# Designing a minibinder against Pedobacter TonB

The target was the energy transducer TonB, or possibly one domain of it, from an unclassified Pedobacter. TonB proteins help power nutrient import across the bacterial outer membrane.

Target sequence: MFTSVDEMPRCPGGMRKLSSFFDKVKYEGSYNNSGWQHKVDLTFVIDEKGCIINAGIDNKKTEEYSKLDLEYICAAKKMPKWKPAKCNGKVVPFKFSTTFSITPQ

Starting minibinder, 84 residues: NSEPSIEIDMVLKLKDGGTILAVSAYSSFSNRSAEFEVPIKGLSKEEIIDAAEEELRKRFPDPEEVEQIVLTMYMALPLALQFR

Structure prediction before any mutation:
């Protein structure tokens, strides 16, 4: 039996504001040449105070972070405090994870 | 031992005749997972998002949950747009 989240965490300013933090991420490579990055595994947590914590790249050591990885982490860290999530009336941390990869053919 | 989450995995499949975004989405809000594909070749960002949202509404009944999944997809979408 799973406990569902009662209230979703929310970025101030809603969808338009949230999306603006990631629209500025600069892609360093081209899909047609060398230096191409084919995968990004961004994760971060909205803690009980609404702060963004643990922003990082899954399954990768920090010394291996690419410029694109760092751009995504920087974008996540620029977000203001969020409204925290609630479960059973109590604030809880909430994790966001997004992975994008390209399968060349 | 884990906190509640939204977890999105997107794979861009580059094929003859089109480019397809395969999406796997999990949300703790409903404790549901879904997988679907959307075409992206020749489509605007808004058209790709609309197509994904249509698929998500079939699989997740709460409009707020769908909105949050779409926002999570949006974080990585700029990379996919380079292959339209």
């Amino acid at each position: 039996m799973f406990t569902s989240v009662d209230e979703m965490p929310r970025c101030p300013g809603g969808m338009r504001k949230l999306s603006s933090f990631f629209d500025k991420v600069k892609y360093e490579g081209s899909y047609n040449n060398s230096g191409w990055q084919h995968k990004v595994d961004l994760t971060f947590v909205i803690d009980e105070k609404g702060c963004i914590i643990n922003a990082g790249i899954d399954n990768k050591k920090t010394e291996e972070y690419s410029k694109l990885d760092l751009e995504y982490i920087c974008a996540a860290k620029k977000m203001p405090k969020w409204k925290p999530a609630k479960c059973n009336g109590k604030v809880v941390p909430f994790k966001f994870s997004t992975t994008f990869s390209i399968t060349p053919q | 031992n884990s906190e509640p989450s939204i977890e999105i995995d997107m794979v861009l499949k580059l094929k003859d005749g089109g480019t397809i975004l395969a999406v796997s989405a999990y949300s703790s809000f409903s404790n549901r997972s879904a997988e679907f594909e959307v075409p992206i070749k020749g489509l605007s960002k808004e058209e790709i998002i609309d197509a994904a949202e249509e698929e998500l509404r079939k699989r997740f009944p709460d409009p707020e949950e769908v909105e949050q999944i779409v926002l999570t997809m949006y974080m990585a979408l700029p990379l996919a747009l380079q292959f339209r």

The site comprised a target strand running from Phe94 to Thr103, together with neighbouring helices and loops. The binder's first strand paired with this strand through backbone hydrogen bonds, while its second helix lay against target residues including Met15, Phe22 and Phe100.

All structures and binding effects described here were predicted by computation, not measured. Each candidate introduced swaps into the current lead, the best binder so far, and was compared with it.

## The paired strand and its flanks

Candidate 1 combined Ser5Thr in the first strand with Gln82Lys in the second helix. Ser5 had rested against target Lys95, and Gln82 had grazed target Tyr27. Predicted affinity was lower. Thr5 added a hydrogen bond to the target's backbone and Lys82 leaned on the tyrosine, so the contacts did not explain the loss.

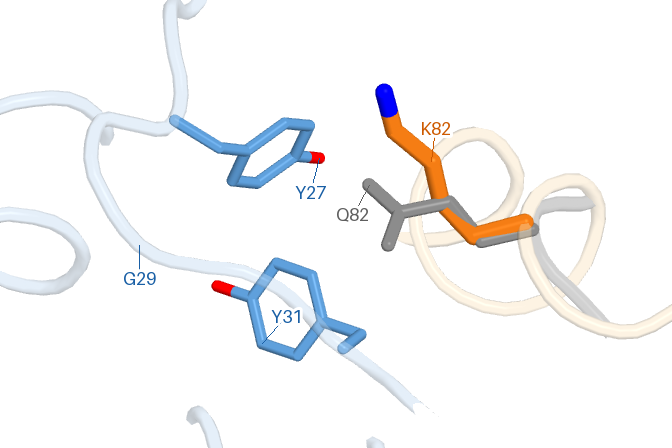
Gln82Lys near target Tyr27 and Tyr31, with the old side chain gray, the new one orange and target residues blue. Each close-up shows one of several predicted models, with close polar atoms joined by dashes; a bond that most other predictions lack is treated as absent in the text.

Candidate 2 made the helix swaps Tyr74Gln, against target Ser19, and Gln82Tyr, at the edge of target Tyr27. Predicted affinity was essentially unchanged. Gln74 kept its contact and Tyr82 engaged its neighbour more fully, suggesting that these positions had some latitude.

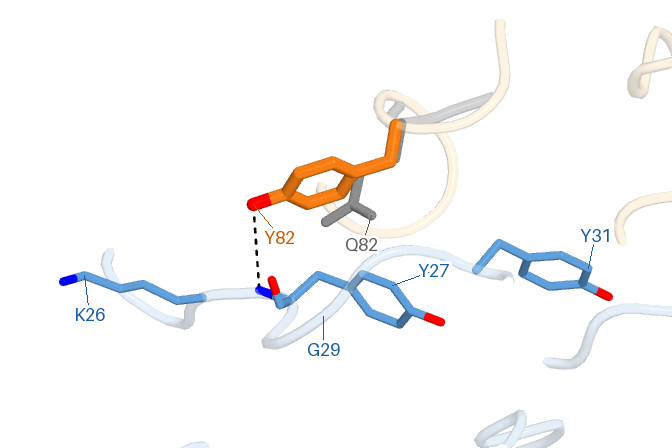
Gln82Tyr beside target Lys26, Tyr27 and Tyr31.

Candidate 3 carried Ile6Leu and Ile8Val. Both isoleucines paired with the target strand, and Ile6 also nestled against target Met8, Phe94 and Phe96. The swaps were predicted to be harmless. Leu6 lost the methionine but kept both rings, and the preserved backbone pairing probably helped accommodate these conservative changes.

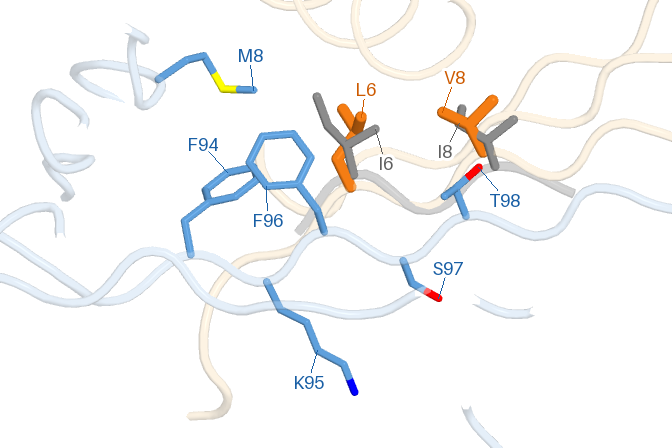
Ile6Leu and Ile8Val with target Met8 and Phe94 through Thr98.

Candidate 4 joined Val11Ile to Phe29Tyr. Val11, in the strand, had brushed target Ser101 and Thr103; Phe29, in a loop, had covered target Val5 and Met8. Predicted affinity held steady. So did the contacts, plausibly because each replacement resembled the original.

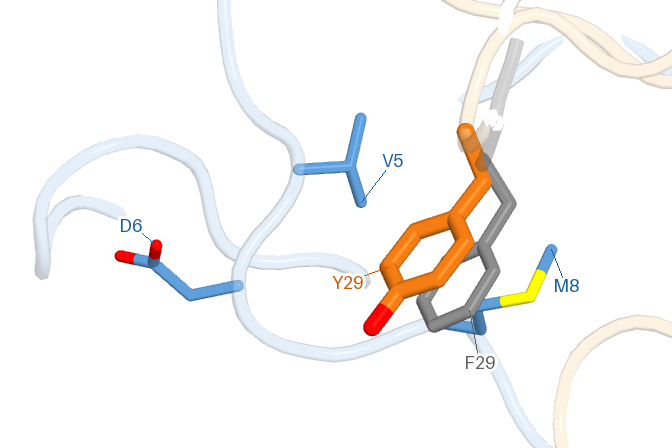
Phe29Tyr near target Val5, Asp6 and Met8.

Candidate 5 introduced Ile6Asp and Leu12Gln. Ile6 had met target Met8, Phe94 and Phe96, while Leu12, farther along the strand, had met target Phe100 and Ile102. Predicted affinity decreased sharply, and no reliable binding arrangement emerged. Burying charged or polar groups against these hydrophobic patches was probably costly, though either swap could have dominated.

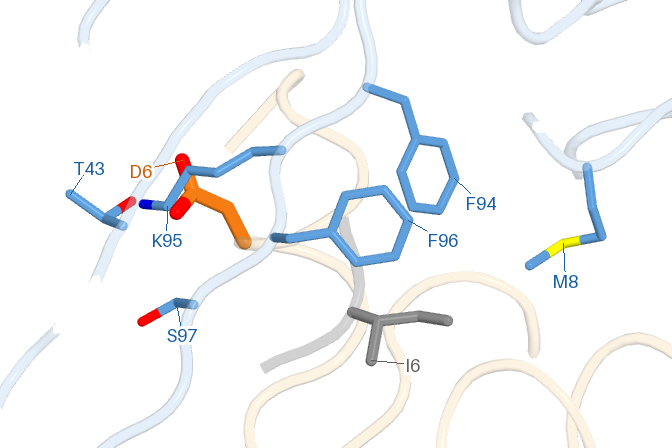
Ile6Asp laid onto the earlier pose, near target Met8, Phe94 and Phe96.

Candidate 6 contained Lys13Met and Lys45Ile. Lys13, in the strand, had skimmed target Thr103, and Lys45, in the first helix, had formed a salt bridge with target Asp23. The pair was predicted to be neutral. Met13 reached target Gln105, while Ile45 had no lasting partner; the bridge was apparently dispensable or its loss offset.

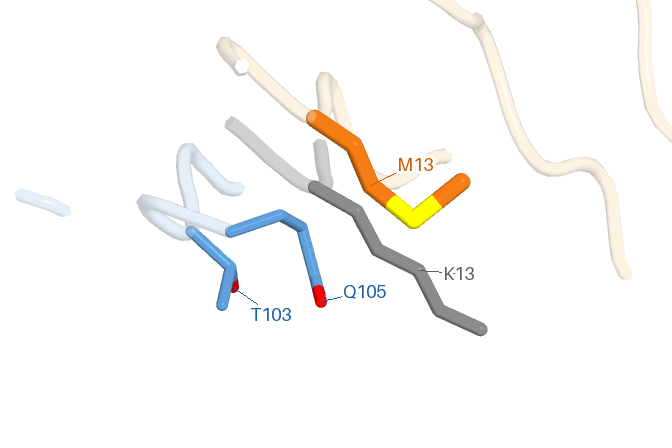
Lys13Met beside target Thr103 and Gln105.

Candidate 7 paired Ser28Phe in a loop with Gln68Tyr in the second helix. Ser28 had just reached target Val5; Gln68 had touched target Met8 and hydrogen bonded to the backbone of target Pro9. The swaps were predicted to diminish binding greatly. The binder could not be placed with confidence, perhaps because one or both rings crowded the interface.

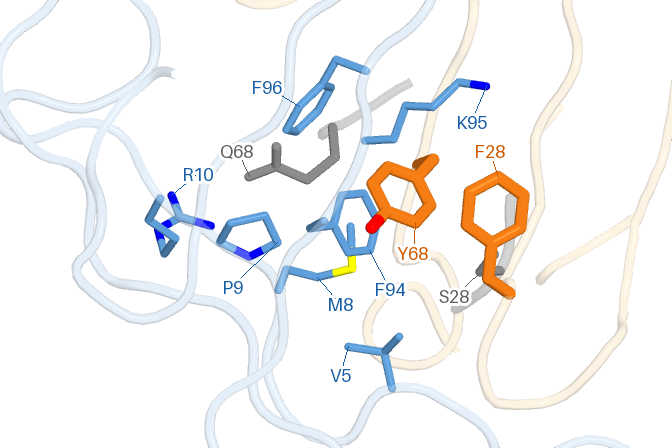
Ser28Phe and Gln68Tyr laid onto the earlier pose, near target Val5, Met8 and Pro9.

Candidate 8 combined Ser5Thr, against target Lys95, with the helix swap Ala80Leu, against target Phe100. It was inferior by the score. Thr5 again hydrogen bonded to the target's backbone, and Leu80 kept the phenylalanine contact while binder Leu12 lost it. Threonine, shared with candidate 1, was a suspect but was never tested alone.

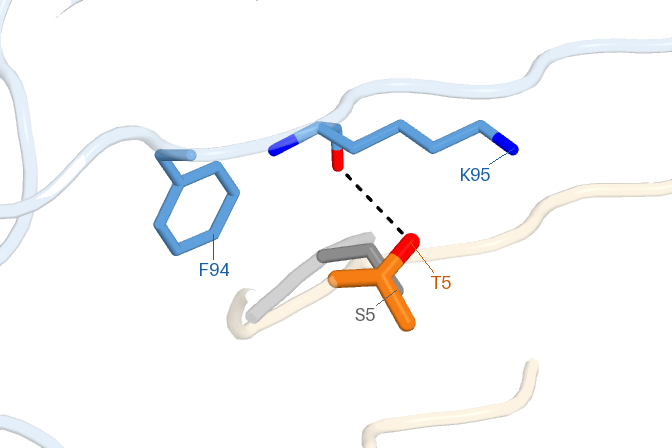
Ser5Thr beside target Phe94 and Lys95.

## The strand's ends and side chains

Candidate 9 made Glu3Arg and Lys13Arg. Glu3, in the loop before the strand, had lain against target Pro93 and Lys95, while Lys13 had grazed target Thr103. Predicted affinity hardly moved. Arg3 added target Val45 and Phe94, and Arg13 only brushed target Gln105; extra contact was evidently no guarantee of gain.

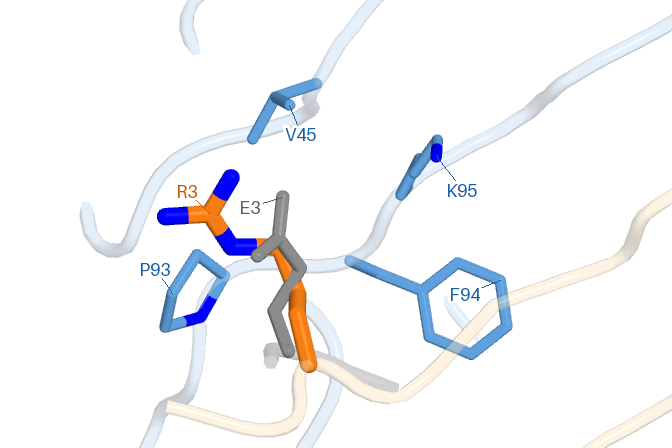
Glu3Arg among target Val45, Pro93, Phe94 and Lys95.

Candidate 10 brought Glu7Trp, against target Ser97, and Val11Thr, loosely beside target Ser101 and Thr103. This pair was predicted to be harmful. Trp7 stayed on target Ser97 and Thr11 settled onto target Ser101. A small polar serine may have offered the bulky indole too little to bury against.

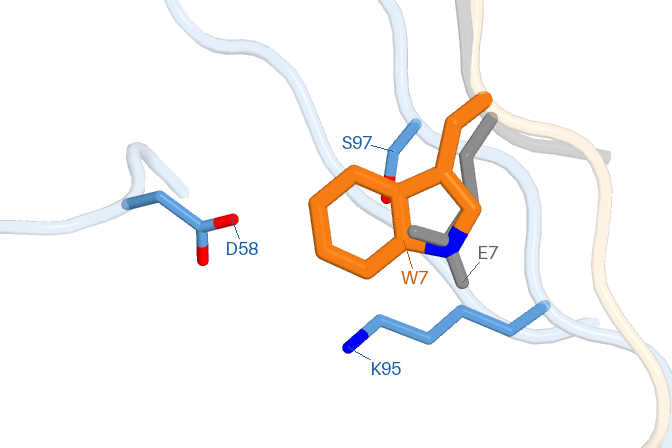
Glu7Trp near target Asp58, Lys95 and Ser97.

Candidate 11 carried Leu14Asn, where the strand had touched target Ile102, and Lys45Asn, at the salt bridge to target Asp23. It was comparable by the score. Asn14 barely reached target Gln105, and Asn45 hydrogen bonded to target Ser19. The binder shifted, losing backbone pairing at its Pro4 and gaining some at its Ile6, which may have balanced out.

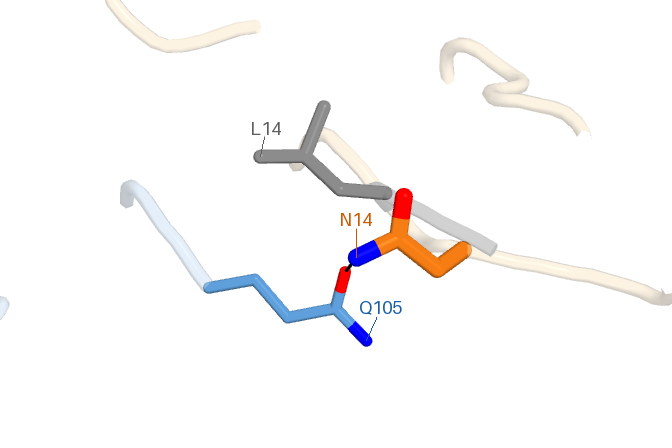
Leu14Asn near target Gln105, with the old binder laid onto the new pose.

## The loops and second helix around the strand

Candidate 12, still built on the starting design, combined Phe29Val, against target Val5 and Met8, with Ala80Val, against target Phe100. Predicted affinity increased, and it became the current lead. Both valines kept those contacts and Val29 added target Phe94, although binder Lys45 lost its salt bridge. A better hydrophobic fit at either position could have been responsible.

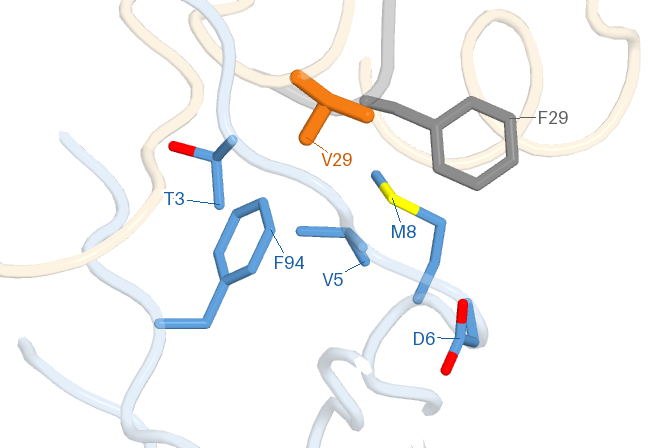
Phe29Val near target Val5, Met8 and Phe94.

Candidate 13 added Glu7Asn, against target Ser97, and Val11Arg, at the fringe of target Ser101 and Thr103. Predicted affinity stayed level. Arg11 remained peripheral, while Asn7 gained a hydrogen bond to target Ser97 that perhaps merely replaced one to water.

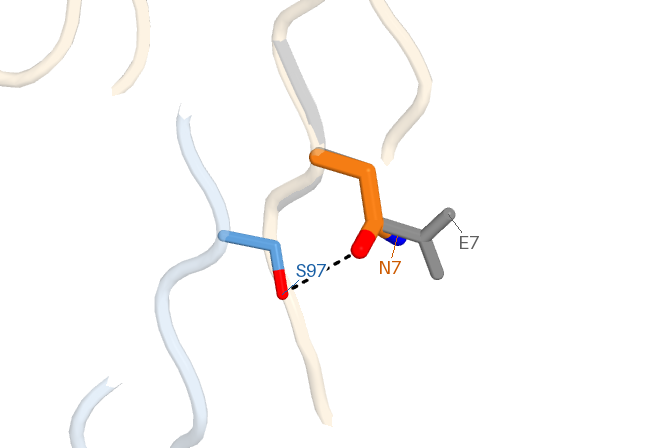
Glu7Asn beside target Ser97.

Candidate 14 introduced Met10Trp and Tyr74Leu. The backbone of Met10 had paired with target Thr99 and Ser101, and Tyr74 had covered target Met15 and Ser19. Predicted affinity decreased. Leu74 retained both contacts, but Trp10 lost the bond to target Ser101, suggesting that its bulk disturbed the pairing.

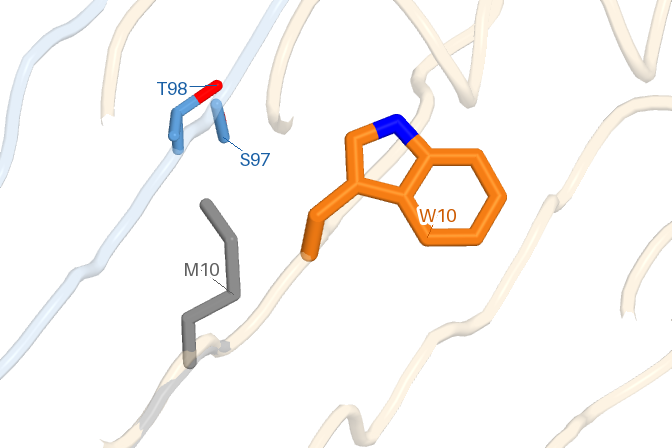
Met10Trp near target Ser97 and Thr98, with the old binder laid onto the new pose.

Candidate 15 contained Glu3Phe, against target Pro93 and Lys95, and Glu7Gln, against target Ser97. No real change in binding was predicted. Gln7 kept its contact and Phe3 added target Val45 and Phe94, but a lost salt bridge between binder Glu67 and target Arg10 may have cancelled any benefit.

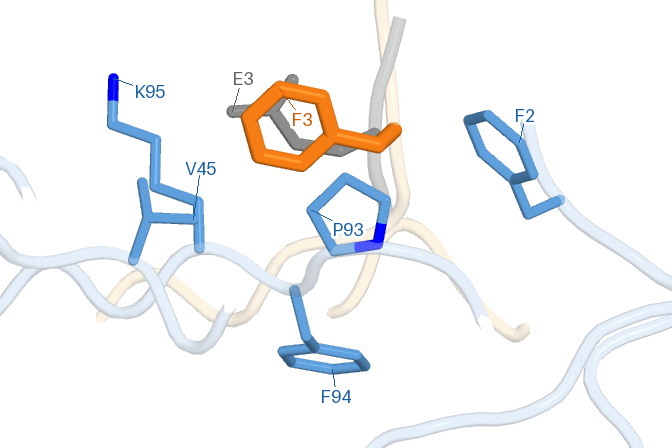
Glu3Phe among target Phe2, Val45, Pro93, Phe94 and Lys95.

Candidate 16 joined Ile8Val to Gln68Ala. Ile8 had paired with target Ser97 and Thr99, and Gln68 had engaged target Met8 and Pro9. The swaps were predicted to boost binding, and both entered the current lead. Val8 added a backbone hydrogen bond to target Thr98, Ala68 only grazed target Met8 and Phe96, and binder Lys45 regained its salt bridge. Given candidates 3 and 7, a small residue at position 68 may have let the helix settle, though neither swap was isolated.

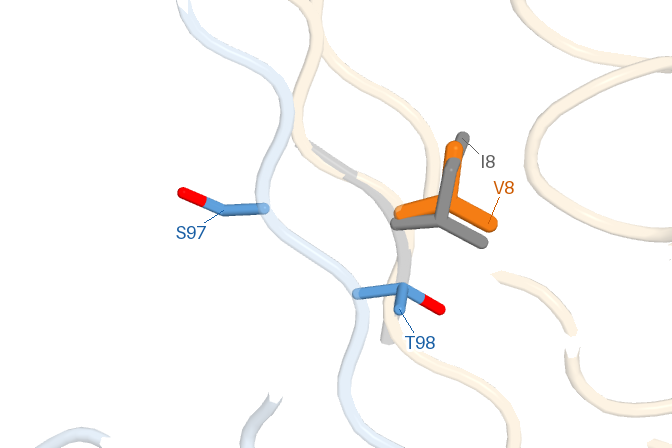
Ile8Val beside target Ser97 and Thr98.

Candidate 17 made Glu3Met, against target Pro93 and Lys95, and Val80Leu, against target Phe100. Predicted affinity was higher, and both swaps were kept. Met3 added target Val45 and Phe94, while Leu80 moved to target Ile102 and Pro104. This hydrophobic packing presumably outweighed contacts lost by binder residues 12 to 14. Credit remained uncertain, since similar contacts at position 3 had brought no gain and Leu80 had appeared in the inferior candidate 8.

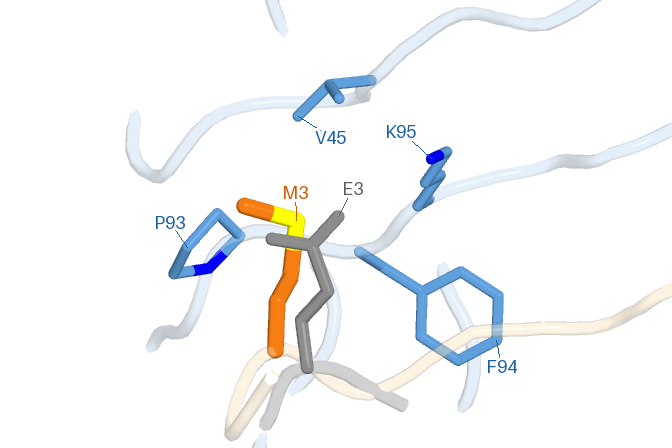
Glu3Met among target Val45, Pro93, Phe94 and Lys95.

## The whole interface

Candidate 17 was the best overall, with a confidently modelled interface and far higher predicted affinity than the start. Its net swaps were Glu3Met, Ile8Val, Phe29Val, Gln68Ala and Ala80Leu.

Final sequence: NSMPSIEVDMVLKLKDGGTILAVSAYSSVSNRSAEFEVPIKGLSKEEIIDAAEEELRKRFPDPEEVEAIVLTMYMALPLLLQFR

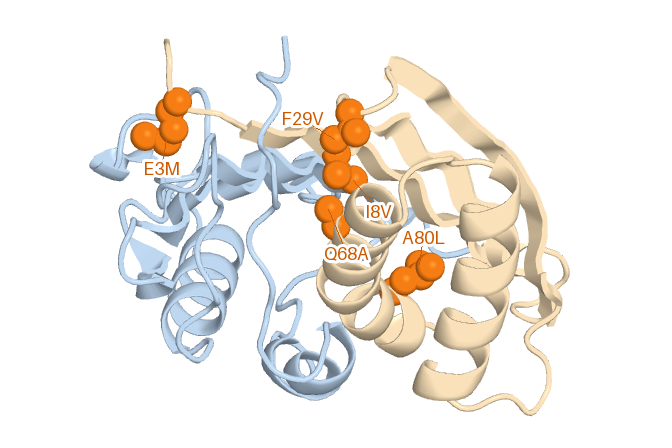
The final complex, with the target pale blue, the binder pale orange and side chains that differ from the start as orange spheres.

The predictions favored a binder whose residues 4 to 14 paired with the target strand, with isoleucine or leucine at position 6 against target Phe94 and Phe96. Binder Leu71, Met75, Leu79 and Phe83, never varied, supplied the helix's hydrophobic face. Around this core, the favored combination was methionine at 3, valine at 8 and 29, alanine at 68 and leucine at 80, while binder positions 13 and 45 tolerated varied chemistry.

Because swaps came in pairs, the warnings were inferences. The predictions argued most strongly against polar replacements at binder positions 6 and 12 together, or aromatic ones at 28 and 68 together, and less strongly against designs carrying threonine at 5 or tryptophan at 7 or 10.